Mutating a nanobody against bleomycin resistance protein

The nanobody covers a patch of strands and adjoining loops on bleomycin resistance protein, where aromatic rings and histidines lie among charged side chains. All structures and effects on binding described here come from computation, not experiment.

Target sequence: MPKLGAITPILRIFDIAKAHEFYLGFLGFEVRFEHRFDDNAPLYTGIARDGCELHLSEHHGDGSPGSHIRIAVADIAALHRELIGKKYRFARPGLEETPWRTKEVTVGDPFGNRLTFYEDMPAPTVTDPA

Starting nanobody: QVQLQESGGGLVQAGGSLRLSCAASGFSFIPFTSGWYRQAPGKEREFVAAIYYNGTTYYADSVKGRFTISRDNAKNTVYLQMNSLKPEDTAVYYCAATELESKKFSKYWGQGTQVTVSS

A model of the two together, with the target as the first chain:
Amino acid sequence: MPKLGAITPILRIFDIAKAHEFYLGFLGFEVRFEHRFDDNAPLYTGIARDGCELHLSEHHGDGSPGSHIRIAVADIAALHRELIGKKYRFARPGLEETPWRTKEVTVGDPFGNRLTFYEDMPAPTVTDPA
Amino acid sequence: QVQLQESGGGLVQAGGSLRLSCAASGFSFIPFTSGWYRQAPGKEREFVAAIYYNGTTYYADSVKGRFTISRDNAKNTVYLQMNSLKPEDTAVYYCAATELESKKFSKYWGQGTQVTVSS
Repeated sequence: MPKLGAITPILRIFDIAKAHEFYLGFLGFEVRFEHRFDDNAPLYTGIARDGCELHLSEHHGDGSPGSHIRIAVADIAALHRELIGKKYRFARPGLEETPWRTKEVTVGDPFGNRLTFYEDMPAPTVTDPA
Repeated sequence: QVQLQESGGGLVQAGGSLRLSCAASGFSFIPFTSGWYRQAPGKEREFVAAIYYNGTTYYADSVKGRFTISRDNAKNTVYLQMNSLKPEDTAVYYCAATELESKKFSKYWGQGTQVTVSS
């Protein structure tokens, strides 16, 4: 029986230096590979942090500008502290609770893409009456 | 073993057309990018055209509007249709392709085919 696995979103970018500042410097992703067919050709690059893999592409036809992705995180509070501690000049994201019981941090990259990191809040534990 | 073989070169008068072919073998998947370079005598090899795996194409400024790159995935063949040829298009034309395997890109080259445009 076929089973679907993890996704790898392809995000449209327009400036490699700004993409590296945001995704590598601010979000802590690391480059896994880079590809240009020629020195002046658009870049296609794979980046990852932990089990989260993204591709970034300068190619028109890859991805839609303004994509919004959601990324599950173990320990969203620690991620929030990390991001605030970096003092990234263009973002100081808040940690929000939602009515559907998640904690979330949303950041926008320089190209109009949005990334929402989230963690499900545990359901309340029912305790037997004493 | 990955191999690229160009064909379709030859002698043509200015204003004429040629269609180059690049047959690929030995790739595990469709190449990530395929394209053409050219090298005229005494000059550096220069980019001509490329086609990306998602079908996106791009061209050197000197050939835009005259050359068209296309691909036939069933035949593992990339084409360069060259119209309105000029003497300055005279060069050896090289096919090139890249493959992504285990997060590493490798680039492969053909042997080249001569195109000569007479005035």

Residues are numbered sequentially along each chain, not by an antibody scheme. Mutations are always in the binder, and each mutant is made from and compared with the template, the best design so far.

Problem: Y53F alters CDR2, where Tyr53 only grazes target Ile10, Tyr44 and Asp62. If built, would this mutant beat the starting design at binding?

Solution: Most likely yes, by prediction, and it becomes the template. Phe53 makes no steady contact, but binder Tyr52 gains a hydrogen bond to target Asp62, and binder Asn54 one to the backbone of target His60. Removing the hydroxyl may let the loop settle better.

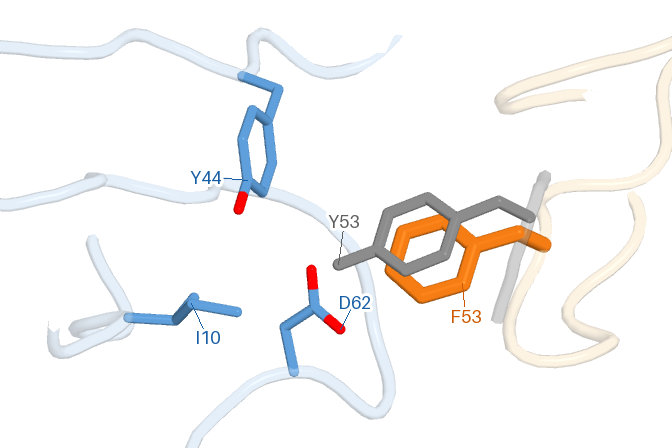
Y53F beside target Ile10, Tyr44 and Asp62, with the old side chain gray, the new one orange and target residues blue. Each close-up shows one of several predicted models, with close polar atoms joined by dashes; only those that persist from model to model count as bonds in the text.

Problem: Binder Ser34 brushes target Phe37, Thr56 hydrogen-bonds to the backbone of target His60, and Lys103 forms a salt bridge with target Glu53 while lying near target Arg32. With S34M+T56S+K103D, is binding tightened or loosened?

Solution: Loosened, by the look of the model. Ser56 lacks the hydrogen bond, and Asp103 faces a like charge in target Glu53. Either could contribute.

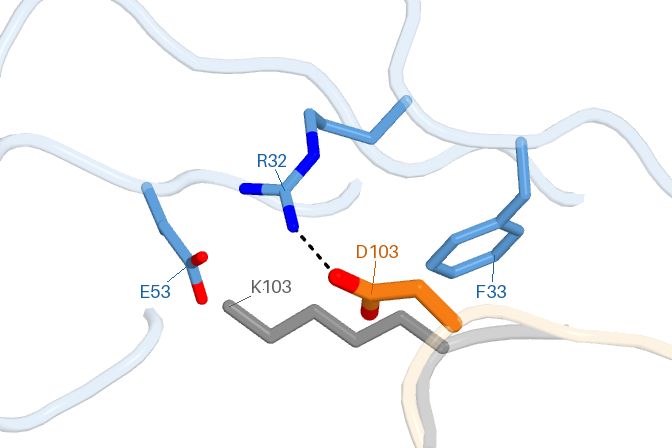
K103D with target Arg32, Phe33 and Glu53.

Problem: Binder Thr33 rests on target Phe37, Thr56 on target His60, and Thr98 of CDR3 on target His35 and Phe37. Does T33A+T56S+T98D reduce affinity?

Solution: No, it raises predicted affinity, and all three mutations carry forward. Ala33 and Asp98 keep the old contacts, including the hydrogen bond from 98 to target His35, while Ser56 moves to target His59. Binder Tyr52 now reaches target His35 and Phe37, and binder Phe32 reaches target Phe33, so closer aromatic packing may be responsible.

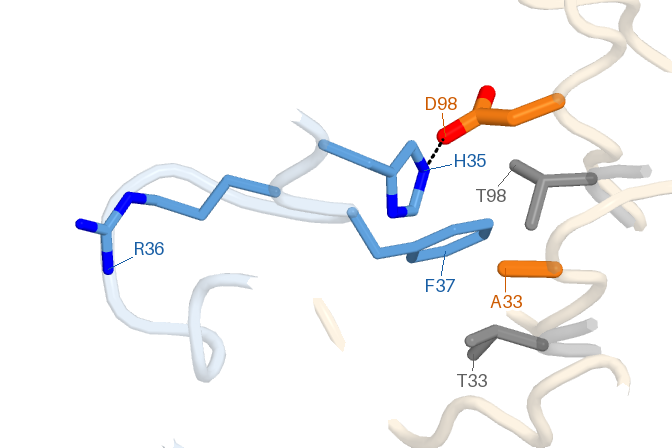
T98D and T33A with target His35, Arg36 and Phe37.

Problem: Binder Ser34 skims target Phe37, Tyr58 lies along target Asn40, Ala41 and Pro42, and Asp98 hydrogen-bonds to target His35. Would S34N+Y58D+D98Y be a gain or a loss for binding?

Solution: A large predicted loss. The binder cannot be placed reliably, so there are no new contacts to read. Removing one ring from a loop and crowding another against target His35 are both plausible causes.

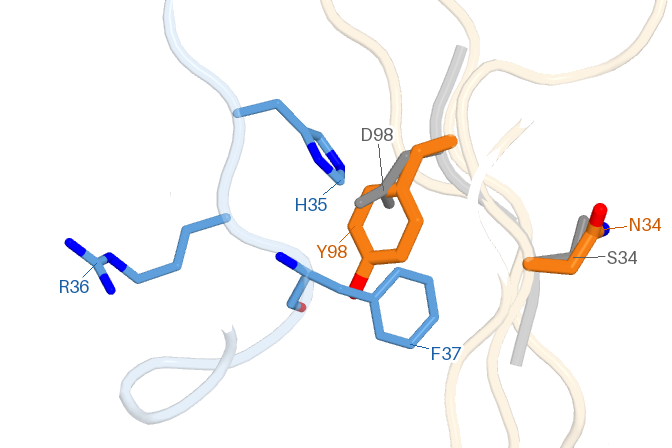
D98Y and S34N laid onto the template's pose, with target His35, Arg36 and Phe37.

Problem: Asn54, in CDR2, hydrogen-bonds to target Asp62. Does N54Y sacrifice binding strength?

Solution: No, computed strength is about the same, and the template stays. Tyr54 leans on target Ile10 while binder Ser56 takes over bonding to target Asp62. Some aromatic packing is lost elsewhere, and the changes appear to cancel.

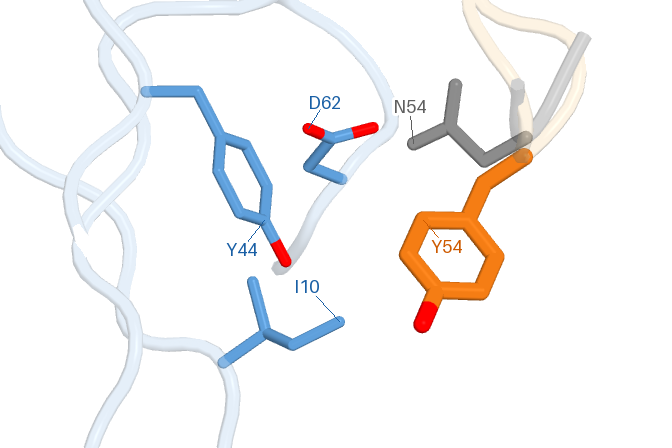
N54Y with target Ile10, Tyr44 and Asp62.

Problem: Phe32 of CDR1 nestles against target Phe33, His35 and Tyr44, and binder Ala50 against target Phe37. If built, would F32Y+A50Y beat the template?

Solution: Probably not; it is predicted to fall far short. Tyr32 hydrogen-bonds to target Asp62 and Tyr50 touches target Phe37, but the binder shifts, and its framework Tyr37 loses packing with target Phe37 and a hydrogen bond to target Asp38. Bulk at 50 may force the move, though the hydroxyl at 32 could contribute.

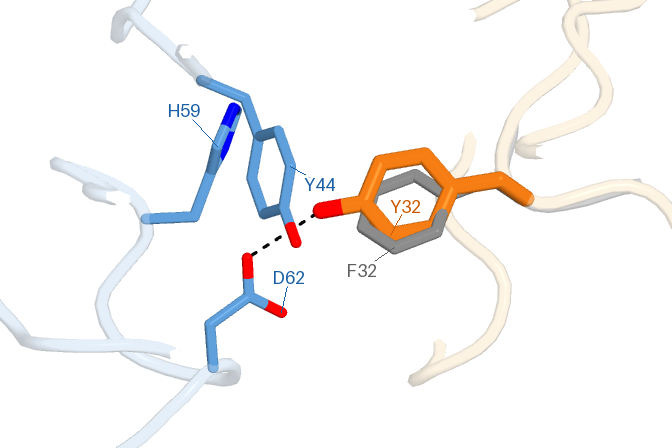
F32Y with target Tyr44, His59 and Asp62, the old binder laid onto the new pose.

Problem: Binder Phe32 and Phe105 both press on target Phe33 and His35, while binder Gly35 scarcely meets target Phe37. With F32M+G35S+F105L, is binding tightened or loosened?

Solution: Greatly loosened in the prediction, with no dependable pose. Aliphatic side chains may be poor substitutes for flat rings on this aromatic surface.

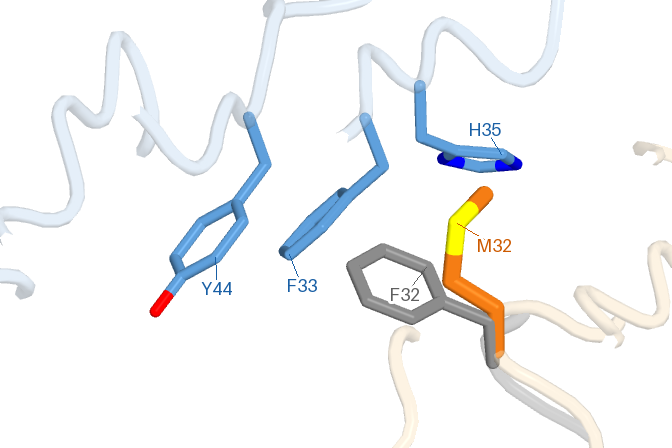
F32M laid onto the template's pose, with target Phe33, His35 and Tyr44.

Problem: Binder Ala50 and, faintly, Ala96 touch target Phe37, and Ser56 sits against target His59. Does A50K+S56K+A96Y reduce affinity?

Solution: Yes, expected affinity drops sharply, and no convincing complex emerges. Long side chains replacing the two alanines may fill the space that target Phe37 needs.

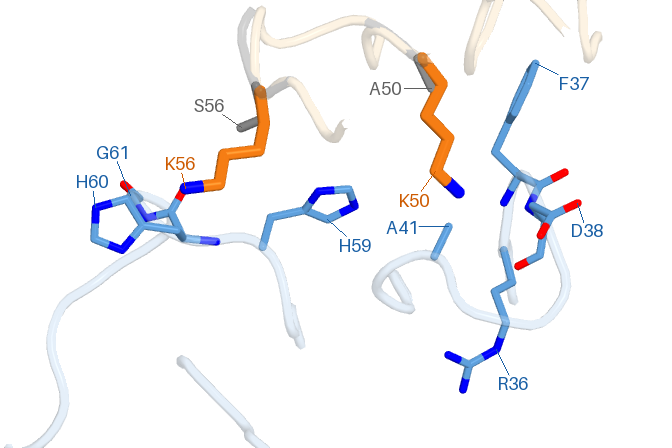
S56K and A50K laid onto the template's pose, near target Phe37, Asp38, His59 and His60.

Problem: Binder Phe32, Tyr52 and Phe105 all meet target His35 and nearby rings. Would F32E+Y52Q+F105L be a gain or a loss?

Solution: A heavy computed loss, leaving the binder's position uncertain. Stripping three rings at once probably removes too much packing.

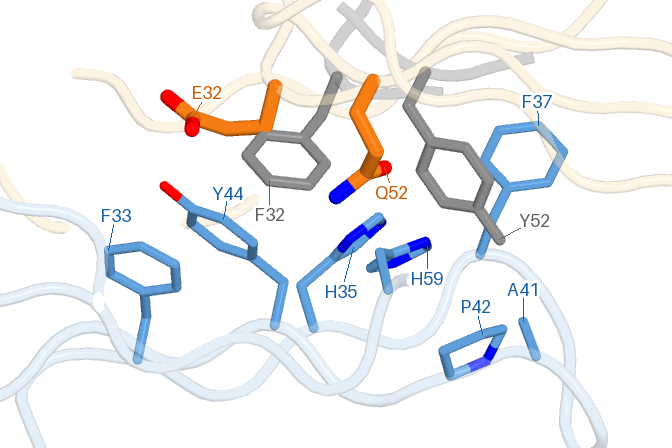
Y52Q and F32E near target Phe33, His35, Phe37, Tyr44 and His59.

Problem: Binder Phe53 now rests on target Tyr44, Asp98 bonds to target His35, and Glu101 has no lasting contact. Does F53W+D98T+E101I sacrifice binding strength?

Solution: Yes, much predicted strength is sacrificed. Trp53 leaves target Tyr44, Thr98 keeps the aspartate's contacts, and Ile101 finds no steady partner. Binder Phe32 and Tyr52 each lose a contact that arrived in the mutant introducing Asp98. That hints at a supporting role for the aspartate, although the bulkier tryptophan could also be responsible.

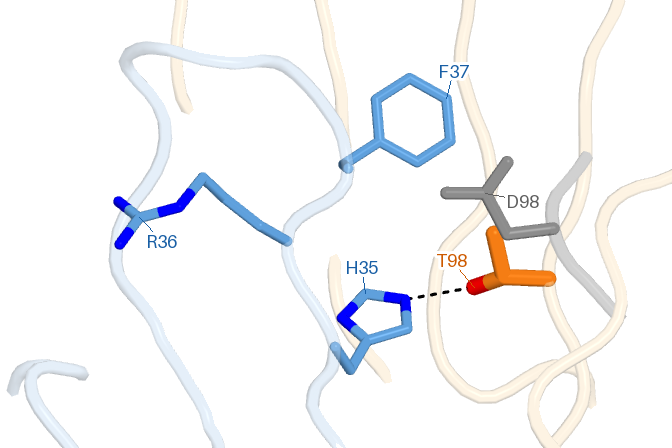
D98T with target His35, Arg36 and Phe37.

Problem: Binder Asn54 and Asp98 hydrogen-bond to target Asp62 and His35, respectively. Assuming N54T+D98G were built, would it outdo the template?

Solution: Probably not; it is modelled as far weaker and cannot be docked with confidence. Glycine has no side chain to offer target His35 and may make CDR3 too flexible.

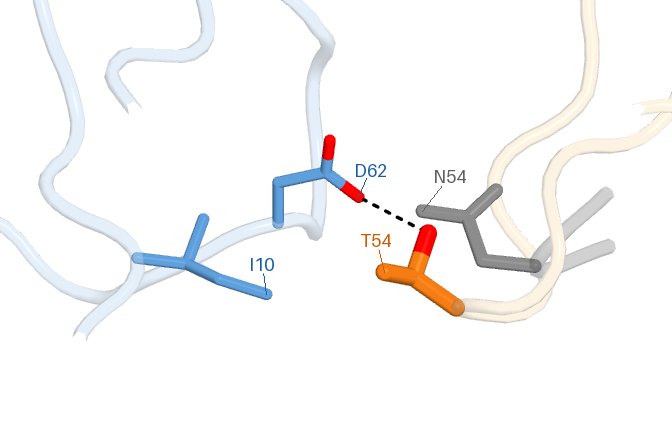
N54T with target Ile10 and Asp62.

Problem: Binder Phe32 and Phe105 cover target Phe33 and His35, and Tyr58 covers target Asn40 through Pro42. With F32K+Y58Q+F105H, is binding tightened or loosened?

Solution: Much loosened, the model suggests. Lys32 holds nothing steadily, Gln58 keeps only target Ala41, and His105 only target His35. These polar replacements seem unable to match the broad contact of the original rings.

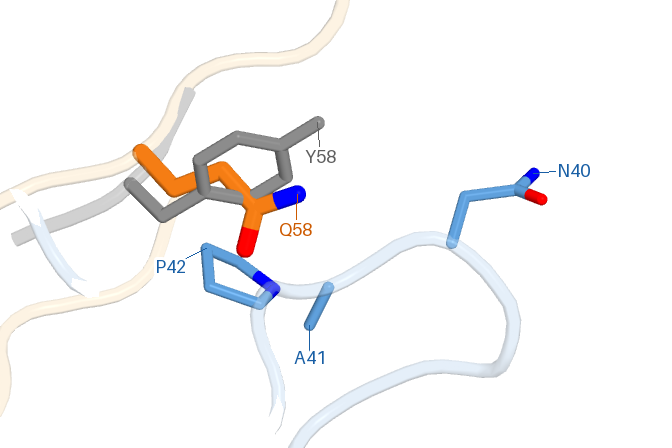
Y58Q with target Asn40, Ala41 and Pro42.

Problem: Ala96, at the base of CDR3, just reaches target Phe37. Does A96W reduce affinity?

Solution: Yes, predicted affinity falls steeply, and no trustworthy pose remains. This lone mutation suggests that a light contact need not mean spare room: tryptophan probably collides with target Phe37.

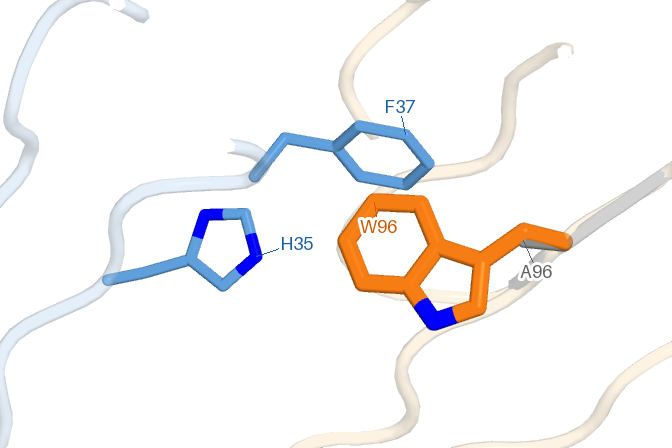
A96W laid onto the template's pose, with target His35 and Phe37.

Problem: Binder Asn54 bonds to target Asp62, and Lys103 sits near the like charge of target Arg32, no longer bridging to target Glu53. Would N54T+K103D be a gain or a loss?

Solution: A predicted gain, and this becomes the template. Thr54 both bonds to and packs against target Asp62, and Asp103 settles against target Arg32. New hydrogen bonds join binder Ser56 to target Asp62, and binder Tyr52 to the backbone of target Phe37. Relieved repulsion and a better anchored CDR2 may both help. The earlier mutant containing K103D had a salt bridge to lose, which may partly explain its different fate.

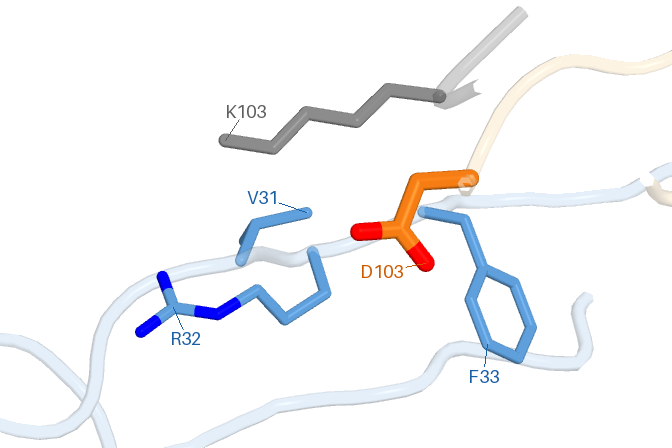
K103D with target Val31, Arg32 and Phe33.

Problem: Leu100, in CDR3, lies on target Phe33. Does L100K sacrifice binding strength?

Solution: No, modelled strength is roughly preserved, and the template keeps leucine. Lys100 lies on the same ring, presumably using its hydrocarbon stem.

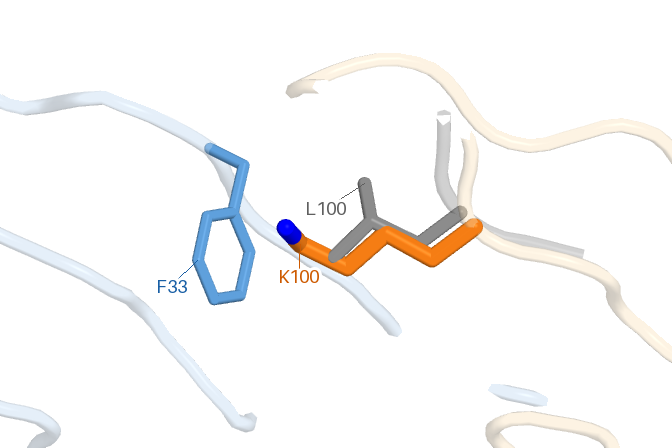
L100K with target Phe33.

Problem: Binder Tyr52 touches target His35, Phe37 and His59, and Ser56 bonds to both the side chain and backbone of target Asp62. If built, would Y52Q+S56N beat the template?

Solution: Probably not; it is expected to fall short. Gln52 touches target Phe37 and Tyr44 but neither histidine, and Asn56 keeps the side-chain bond to target Asp62. Each position loses a hydrogen bond to the target backbone, which likely contributes.

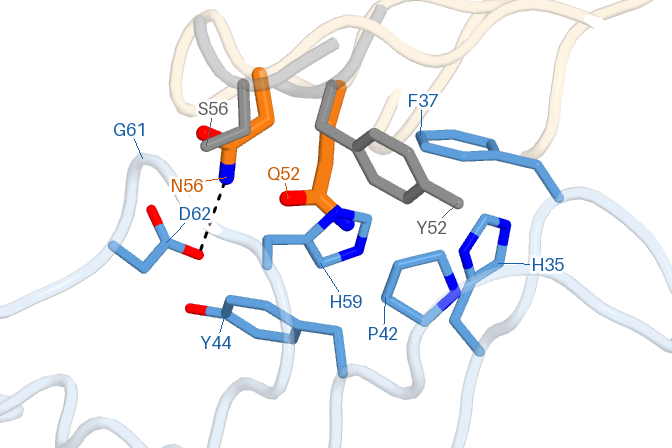
Y52Q and S56N near target His35, Phe37, Tyr44, His59 and Asp62.

Problem: Ser34, in CDR1, makes only glancing contact with target Phe37. With S34M, is binding tightened or loosened?

Solution: Seemingly neither, as computed, so the template stands. Met34 is just as peripheral, and the loss of binder Ser56's bond to the backbone of target Asp62 has little apparent cost.

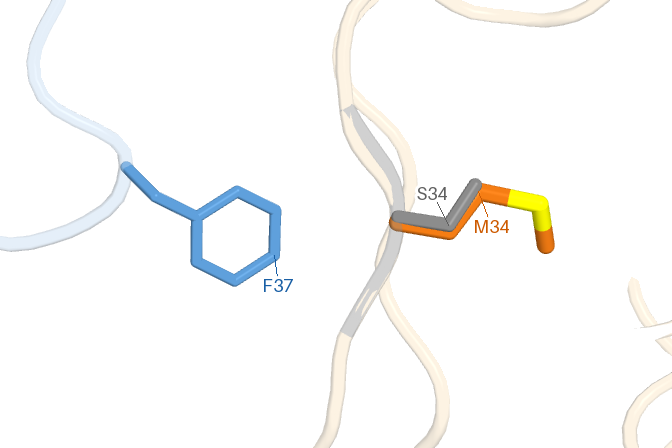
S34M with target Phe37.

The best design overall carries T33A+Y53F+N54T+T56S+T98D+K103D. It is predicted to bind far better than the starting nanobody, with a confidently modelled interface.

Final sequence: QVQLQESGGGLVQAGGSLRLSCAASGFSFIPFASGWYRQAPGKEREFVAAIYFTGSTYYADSVKGRFTISRDNAKNTVYLQMNSLKPEDTAVYYCAADELESDKFSKYWGQGTQVTVSS

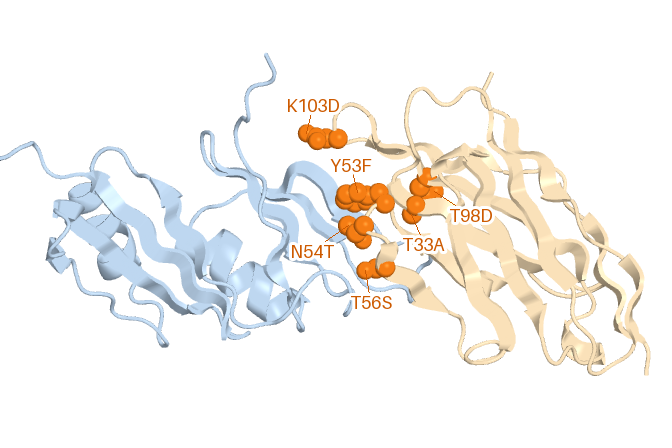
The final complex, with the target pale blue, the binder pale orange and side chains that differ from the start as orange spheres.

The predictions favor a binder that surrounds target Phe37 without crowding it. Framework Tyr37 and Phe47, never mutated here, pack against it and target Asp38, while binder positions 33, 50 and 96 stay small. They also favor rings: binder Phe32, Tyr52 and Phe105 around target His35, Phe53 on target Tyr44, and Tyr58 along the target loop from Asn40 to Pro42.

Among polar contacts, the favored design sets Asp98 against target His35, the small hydroxyl residues Thr54 and Ser56 against target Asp62, and Asp103 beside target Arg32. Binder positions 34, 54 and 100 each tolerate a quite different side chain. The predictions argue against bulk at 96 and probably 50, against replacing Asp98, and against giving up the rings at 32, 52, 58 and 105. Of these warnings, only the one at 96 rests on a single mutation; the others are inferred from combinations.